Changes to a minibinder against a Bacteroidales DUF7668 domain-containing protein

Target sequence: MASIEEYKKRIQEFIYCLVRKDYQAVNNLMLANSVPIQDIRRVIEEYGCTIIPLPVKAFDLALSYQISDKQVDIYIPLWSEEEGQSDLTLSLSCFKNENKIKINDLEVL

Starting binder: MKGKKGREERIREKREERKKERKERVKKLLERLKTASEEVRELFYQQYREALEKLPNLDESYVELVLRIALGKRGKANQ

The predicted pose of the binder on its target:
Amino acid sequence: MASIEEYKKRIQEFIYCLVRKDYQAVNNLMLANSVPIQDIRRVIEEYGCTIIPLPVKAFDLALSYQISDKQVDIYIPLWSEEEGQSDLTLSLSCFKNENKIKINDLEVL
Amino acid sequence: MKGKKGREERIREKREERKKERKERVKKLLERLKTASEEVRELFYQQYREALEKLPNLDESYVELVLRIALGKRGKANQ
């Protein structure tokens, strides 16, 4: 698996903004070719949970895949008050020398 | 009972339904893995083995994710 250490903070920040429902901040952290923020909101609402910030151990469940020297694709389960670890999985891409992230999908596995 | 406890029960019930559907999908993906190229099978086993070294209690949702990645996210690109 690819290392994700350098990307953990930006992923945590993205989820933290999403937990706070600060959608301006969420959008500012996303690359323009991401899925629309409305779709992310809709998926979470349909799932029916209260998402929480990622605990540090959440990254032990992340799957990472080195796409190129500059890009890592990451899949990580979200966490909820109701369940702890959920089966609602965030798919994203992180890039070297880029602070924004590309959200590829949010889906139940 | 409504409120928080009722919502938690509904979330768990839906998750159990999804578990049943996932088991069926994983069976199909495993069959496809048997006929896949050596590169695809090696990618699956490498990623799955690495994950087990960190987390010995992986569930089937993680297995499905690793399978989908190894099989190329079906219908996408060949590369």
């Amino acid at each position: 698996m690819a290392s994700i250490e350098e990307y953990k903070k930006r992923i945590q920040e993205f989820i933290y903004c999403l937990v706070r429902k600060d959608y301006q901040a969420v959008n500012n952290l996303m690359l323009a070719n991401s899925v629309p923020i409305q779709d992310i909101r809709r998926v979470i609402e349909e799932y029916g949970c209260t998402i929480i910030p990622l605990p540090v151990k959440a990254f032990d469940l992340a799957l990472s895949y080195q796409i190129s020297d500059k890009q890592v694709d990451i899949y990580i389960p979200l966490w909820s008050e109701e369940e702890g670890q959920s089966d609602l999985t965030l798919s994203l891409s992180c890039f070297k020398n880029e602070n924004k992230i590309k959200i590829n999908d949010l889906e139940v596995l | 009972m409504k409120g928080k406890k009722g919502r938690e029960e509904r979330i768990r019930e839906k998750r159990e339904e999804r578990k049943k559907e996932r088991k069926e999908r994983v069976k199909k993906l495993l069959e496809r893995l048997k006929t896949a190229s050596e590169e695809v099978r090696e990618l699956f086993y490498q990623q799955y083995r690495e994950a087990l070294e960190k987390l010995p209690n992986l569930d089937e949702s993680y297995v499905e994710l690793v399978l989908r990645i190894a099989l190329g996210k079906r219908g996408k690109a060949n590369q």

All structures and binding effects here are computed predictions, not laboratory measurements.

1. Binder Ile11, in helix 1, changes to His, and the predicted effect is negative. Ile11 rests against target Gly48, Cys49, Glu82 and Glu83. With His, the binder cannot be placed reliably, so there are no new contacts to compare. A polar ring may suit this patch less well than an aliphatic side chain.

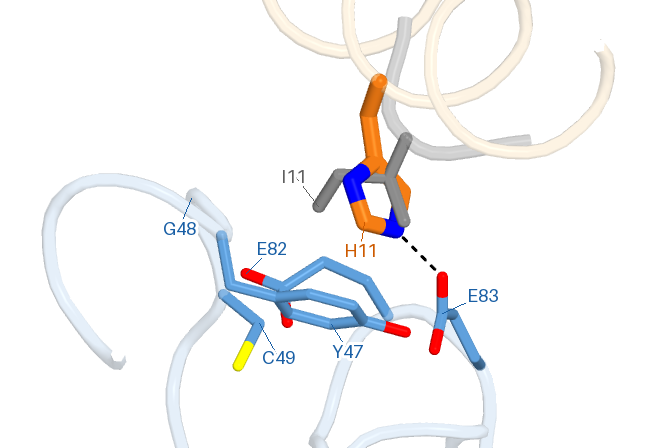
Ile11 to His near target Gly48, Cys49, Glu82 and Glu83, with the old side chain gray, the new one orange and target residues blue. In every panel, a dashed line is a polar contact in that particular model; only those that persist from model to model count as bonds in the text.

2. Arg25 to Leu, in helix 1, also has a negative predicted effect, leaving the starting design as the running best. Arg25 only grazes target Leu109, and the variant's placement is uncertain. So slight a contact does not explain the loss.

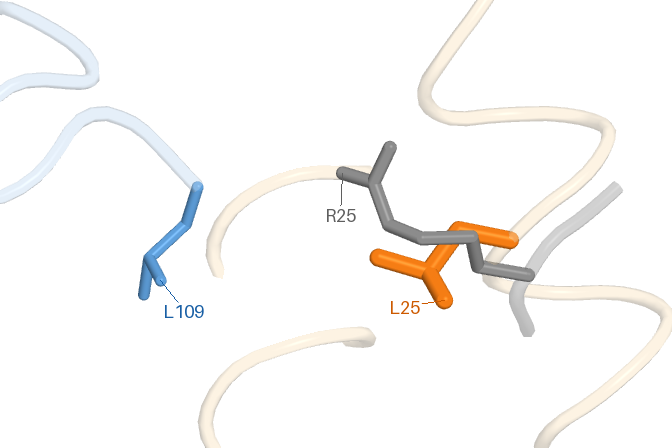
Arg25 to Leu beside target Leu109.

3. Leu55 to Asn, in a loop, comes with Val66 to Ile, in helix 3. The predicted effect is strongly positive, and both carry forward. Leu55 lies against target Asp60 and Leu61, whereas Asn only brushes Leu61. Ile66 keeps valine's contact with target Leu63. Elsewhere, binder Arg15 gains a salt bridge to target Asp87, and binder Ile69 leaves Leu63. The larger Ile may fill its space better, but neither change is tested alone.

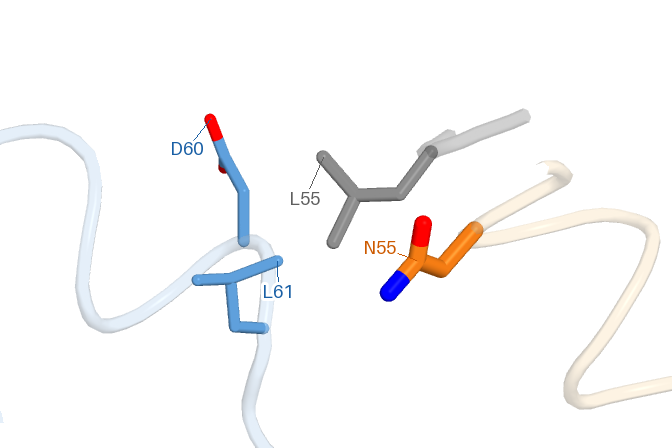
Leu55 to Asn with target Asp60 and Leu61.

4. For Arg68 to Trp, in helix 3, the predicted effect is strongly negative. The salt bridge to target Glu107 disappears, and the uncharged ring finds no lasting partner. Binder Arg18 also stops packing against target Tyr47. Binder Arg74 picks up target Glu107 and Tyr75, apparently without compensating, so Arg68 stays.

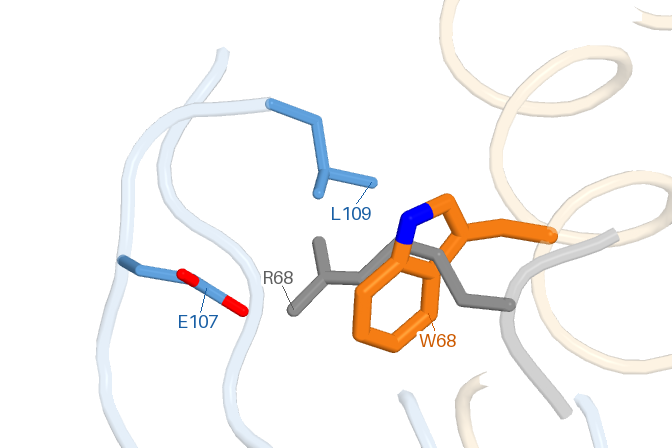
Arg68 to Trp near target Glu107 and Leu109.

5. Ile11 to Lys, in helix 1, and Gln47 to Lys, in helix 2, together have a strongly negative predicted effect and are dropped. Ile11 contacts target Cys49, Glu82 and Glu83, and Gln47 meets target Tyr65. The variant has no dependable placement, so the loss cannot be traced to either lysine.

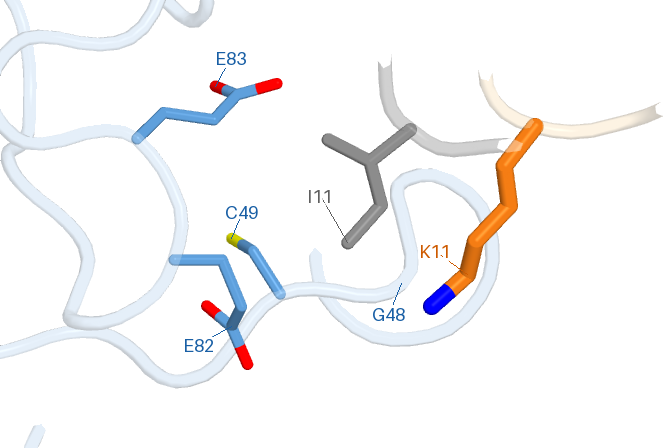
Ile11 to Lys with target Gly48, Cys49, Glu82 and Glu83.

6. Leu65 to Ile, in helix 3, gives a positive predicted effect and joins the running best. Both side chains sit against target Leu63, Tyr75 and Leu109, and binder Arg22 now packs against Leu109 too. Since the isomers share the same partners, branching nearer the backbone probably fits this hydrophobic patch better.

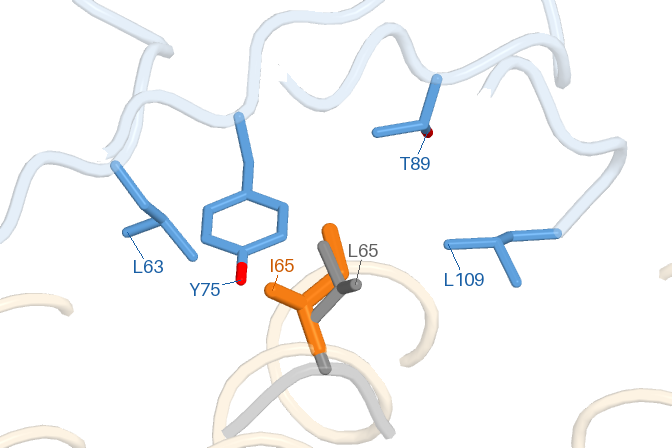
Leu65 to Ile among target Leu63, Tyr75, Thr89 and Leu109.

7. This step pairs Ile11 to Trp with Arg15 to Lys, both in helix 1. The predicted effect is negative, and neither is kept. Trp extends isoleucine's contacts to target Tyr47 and Gly48, but binder Arg7 loses its hydrogen bond to the Gly48 backbone and its packing against target Glu82. Lys15 retains salt bridges to target Glu83 and Asp87, yet gives up packing against Glu83 and a hydrogen bond to the target Gln85 backbone. Either the bulky ring or the loss of arginine's broad guanidinium group could be responsible.

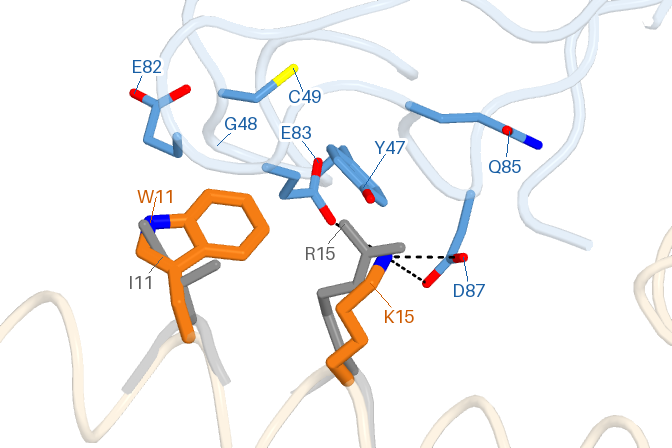
Ile11 to Trp and Arg15 to Lys near target Tyr47, Gly48, Glu82, Glu83, Gln85 and Asp87.

8. With Ile65 to Met, the predicted effect is negative, so Ile remains. Met keeps target Leu63 and Leu109 but trades Tyr75 for Thr89, while binder Glu64 and Arg68 gain contact with Leu109. The flexible, unbranched chain seems a poorer fit than one that stays against the tyrosine.

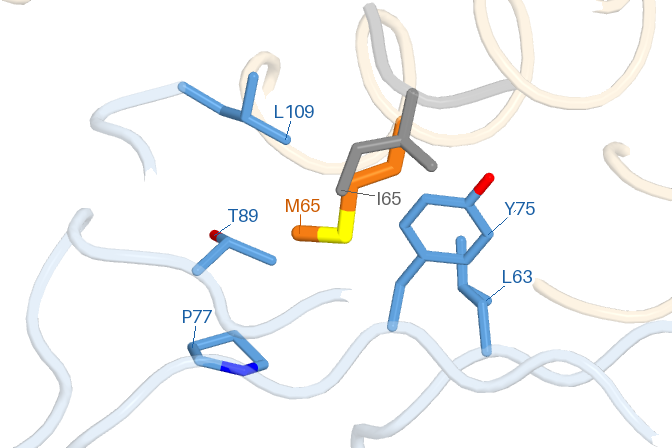
Ile65 to Met among target Leu63, Tyr75, Thr89 and Leu109.

9. Arg18 to Lys, in helix 1, is strongly negative in its predicted effect and is discarded. Arg18 hydrogen-bonds to target Tyr47, forms salt bridges with Glu83 and Asp87, and lies against Tyr47, Asp87 and Val108. Lys keeps only Val108. The binder shifts, its Arg7 losing target Glu82 and its Ile11 losing target Cys49. Charge alone appears insufficient, probably because a single amine cannot engage as many partners as a flat guanidinium group.

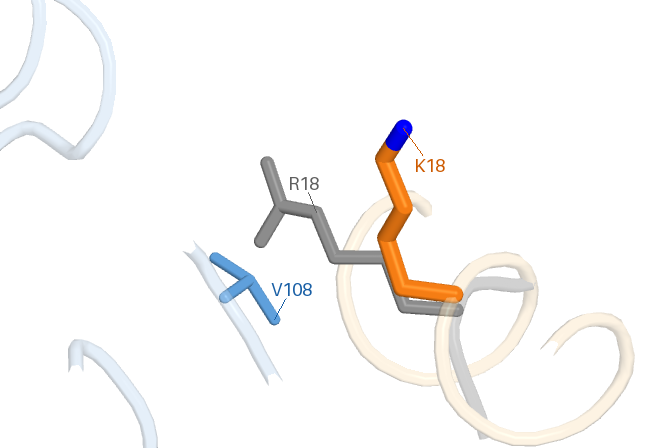
Arg18 to Lys beside target Val108, with the old binder overlaid on the new pose.

10. Arg22 to Leu, in helix 1, accompanies Gln47 to Asp, in helix 2. Their predicted effect is positive, making this the running best. Leu gives up a salt bridge to target Asp87 and a hydrogen bond to the backbone of target Leu109, which it only skims. Asp47 touches target Tyr65 more lightly than Gln did. Meanwhile, binder Arg15 gains a hydrogen bond to the target Glu83 backbone, and binder Asn55 and Ser61 settle against target Leu61 and Leu109, respectively. The benefit may be indirect and cannot be assigned to either change.

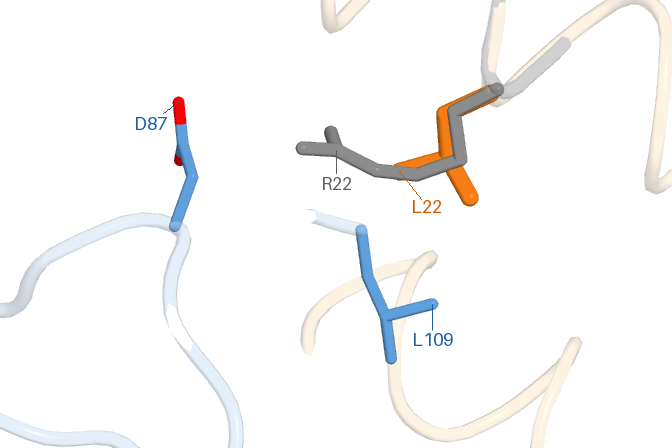
Arg22 to Leu with target Asp87 and Leu109.

11. Tyr62 to Val, in helix 3, has a roughly neutral predicted effect, and the running best stands. Tyr contacts target Leu61, Leu63 and Pro77 and hydrogen-bonds to the Leu61 backbone. Val retains only Leu63, while binder Asp47 gains packing and a hydrogen bond with target Tyr65. Either the ring contributes little or these gains offset its removal.

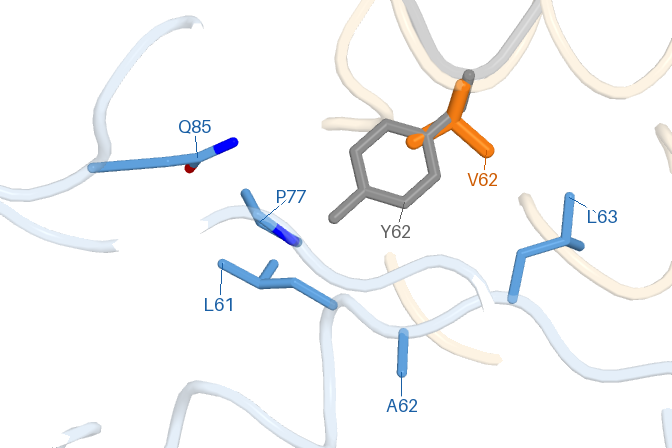
Tyr62 to Val near target Leu61, Leu63 and Pro77.

12. The predicted effect of Ile11 to Val is negative, and Ile is retained. One carbon shorter, Val loses the packing against target Cys49 and Glu82 and scarcely reaches Glu83. Binder Arg7 again loses its hydrogen bond to the target Gly48 backbone and its packing against Glu82. Isoleucine's size and shape seem to help seat this end of helix 1.

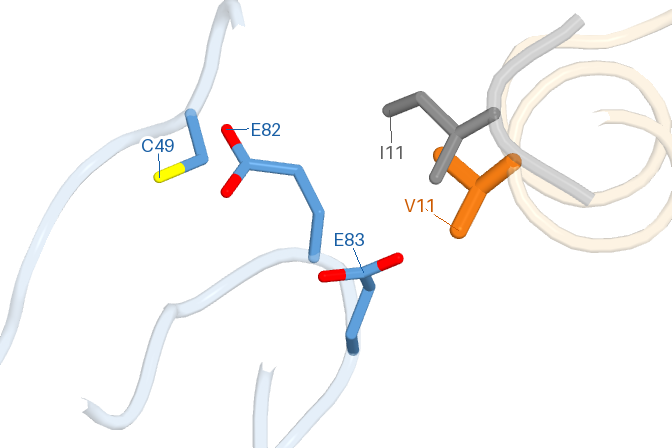
Ile11 to Val with target Cys49, Glu82 and Glu83.

13. Changing Tyr62 to Met has a positive predicted effect, and Met carries forward. It keeps target Leu63 and Pro77 but releases Leu61, which also loses its packing with binder Asn55. Binder Asp59 gains a hydrogen bond to target Gln85. Met may succeed by reaching Pro77, which Val misses, without the rigid bulk of Tyr.

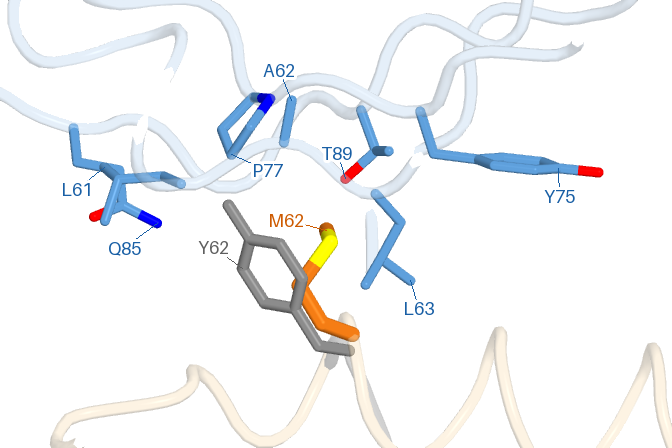
Tyr62 to Met near target Leu61, Leu63, Pro77 and Gln85.

14. Ile66 to Lys, in helix 3, yields a negative predicted effect and is not kept. Lys still lies against target Leu63 and adds a hydrogen bond to target Tyr65, as does binder Asp47. However, binder Glu50 and Lys54 lose contacts with target Met1. Placing a charge beside hydrophobic Leu63 may cost more than the hydrogen bonds return.

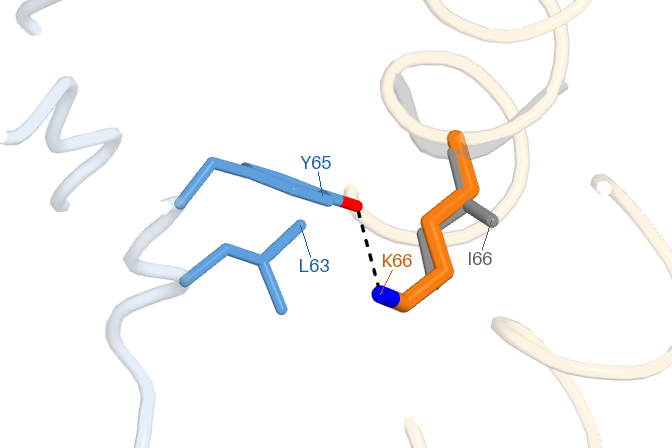
Ile66 to Lys beside target Leu63 and Tyr65.

15. Lys54 to His, in helix 2, and Glu64 to Met, in helix 3, together make little predicted difference, so neither is adopted. His keeps target Met1 but loses lysine's contact with target Asp60 and its hydrogen bond to the target Phe59 backbone. Met64 rests on target Leu109, which Glu hardly reaches, and binder Leu22 closes in there too. The gains and losses may cancel.

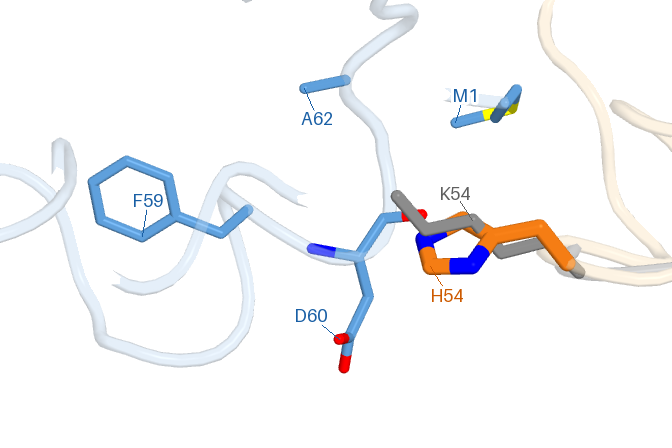
Lys54 to His with target Met1, Phe59, Asp60 and Ala62.

16. Binder Asp47 to Tyr, in helix 2, is about neutral in its predicted effect, and Asp stays. Both side chains lean on target Tyr65. Binder Lys54 gains a hydrogen bond to the target Ala62 backbone, while binder Glu50 loses its bond to the target Met1 backbone. An aromatic ring appears to add no net advantage here.

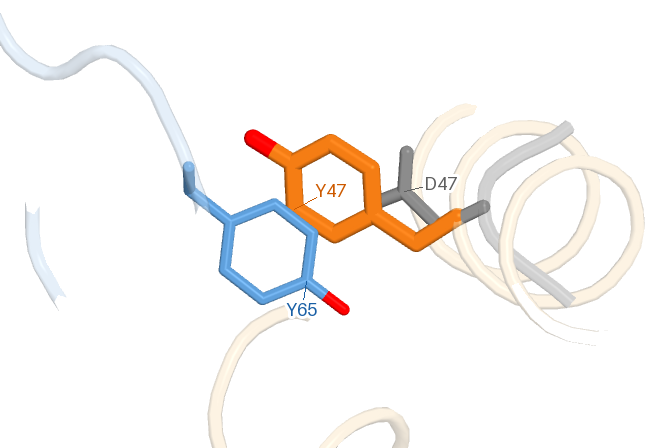
Binder Asp47 to Tyr beside target Tyr65.

17. Ile11 to Trp is combined with Ile65 to Gln, for a strongly negative predicted effect that leaves the running best unchanged. Trp gains target Tyr47 and Gly48 but loses Glu82, and binder Arg7 and Arg15 each shed some contact. Gln65 keeps target Tyr75 but loses Leu63 and Leu109, plausibly because a polar amide suits leucines poorly. Both helices lose contacts, and their shares of the decline cannot be separated.

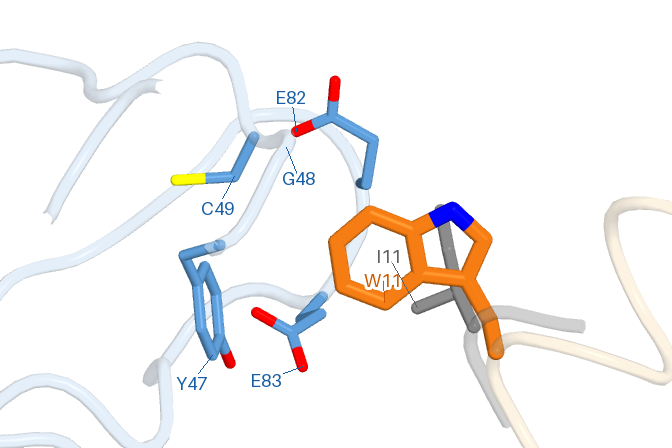
Ile11 to Trp near target Tyr47, Gly48, Cys49, Glu82 and Glu83.

The best design overall comes from step 13. It carries Arg22 to Leu, Gln47 to Asp, Leu55 to Asn, Tyr62 to Met, Leu65 to Ile and Val66 to Ile. Its predicted binding is far better than that of the start, and its interface is modelled with confidence.

Final binder: MKGKKGREERIREKREERKKELKERVKKLLERLKTASEEVRELFYQDYREALEKNPNLDESMVEIILRIALGKRGKANQ

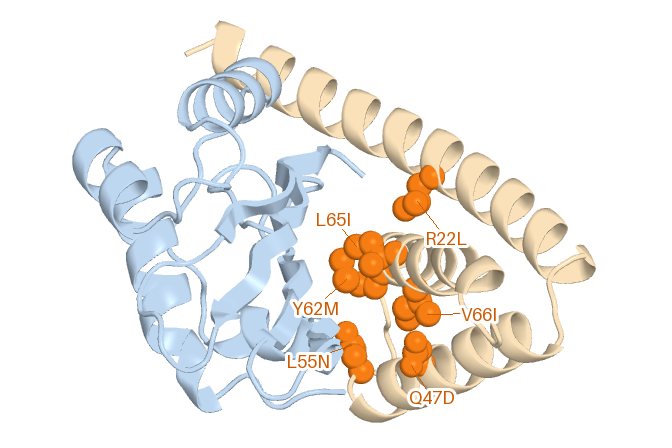
The final complex, with the target pale blue, the binder pale orange and side chains that differ from the start as orange spheres.

Against this target, the predictions favor an arginine-rich helix 1 facing target Glu82, Glu83 and Asp87. Binder Arg7, Arg15 and Arg18 supply the salt bridges, with the clearest evidence for Arg18, where Lys is a poor substitute. Position 11 favors Ile: His and Val each do worse, as do the paired changes containing Lys or Trp. Arg is also preferred to Leu at position 25.

On helix 3, the predictions favor medium-sized hydrophobic side chains over target Leu63, Tyr75, Pro77 and Leu109: flexible Met at binder position 62 and branched Ile at 65 and 66, with Ile69 alongside. Binder Arg68 adds a salt bridge to target Glu107 that appears worth keeping, while binder positions 47, 54 and 64 look more tolerant.

The predictions disfavor Lys at 66, Trp at 68, and Met or probably Gln at 65. Touching more target residues does not reliably improve predicted binding. What seems to count is a side chain that fits while preserving its neighbours' contacts.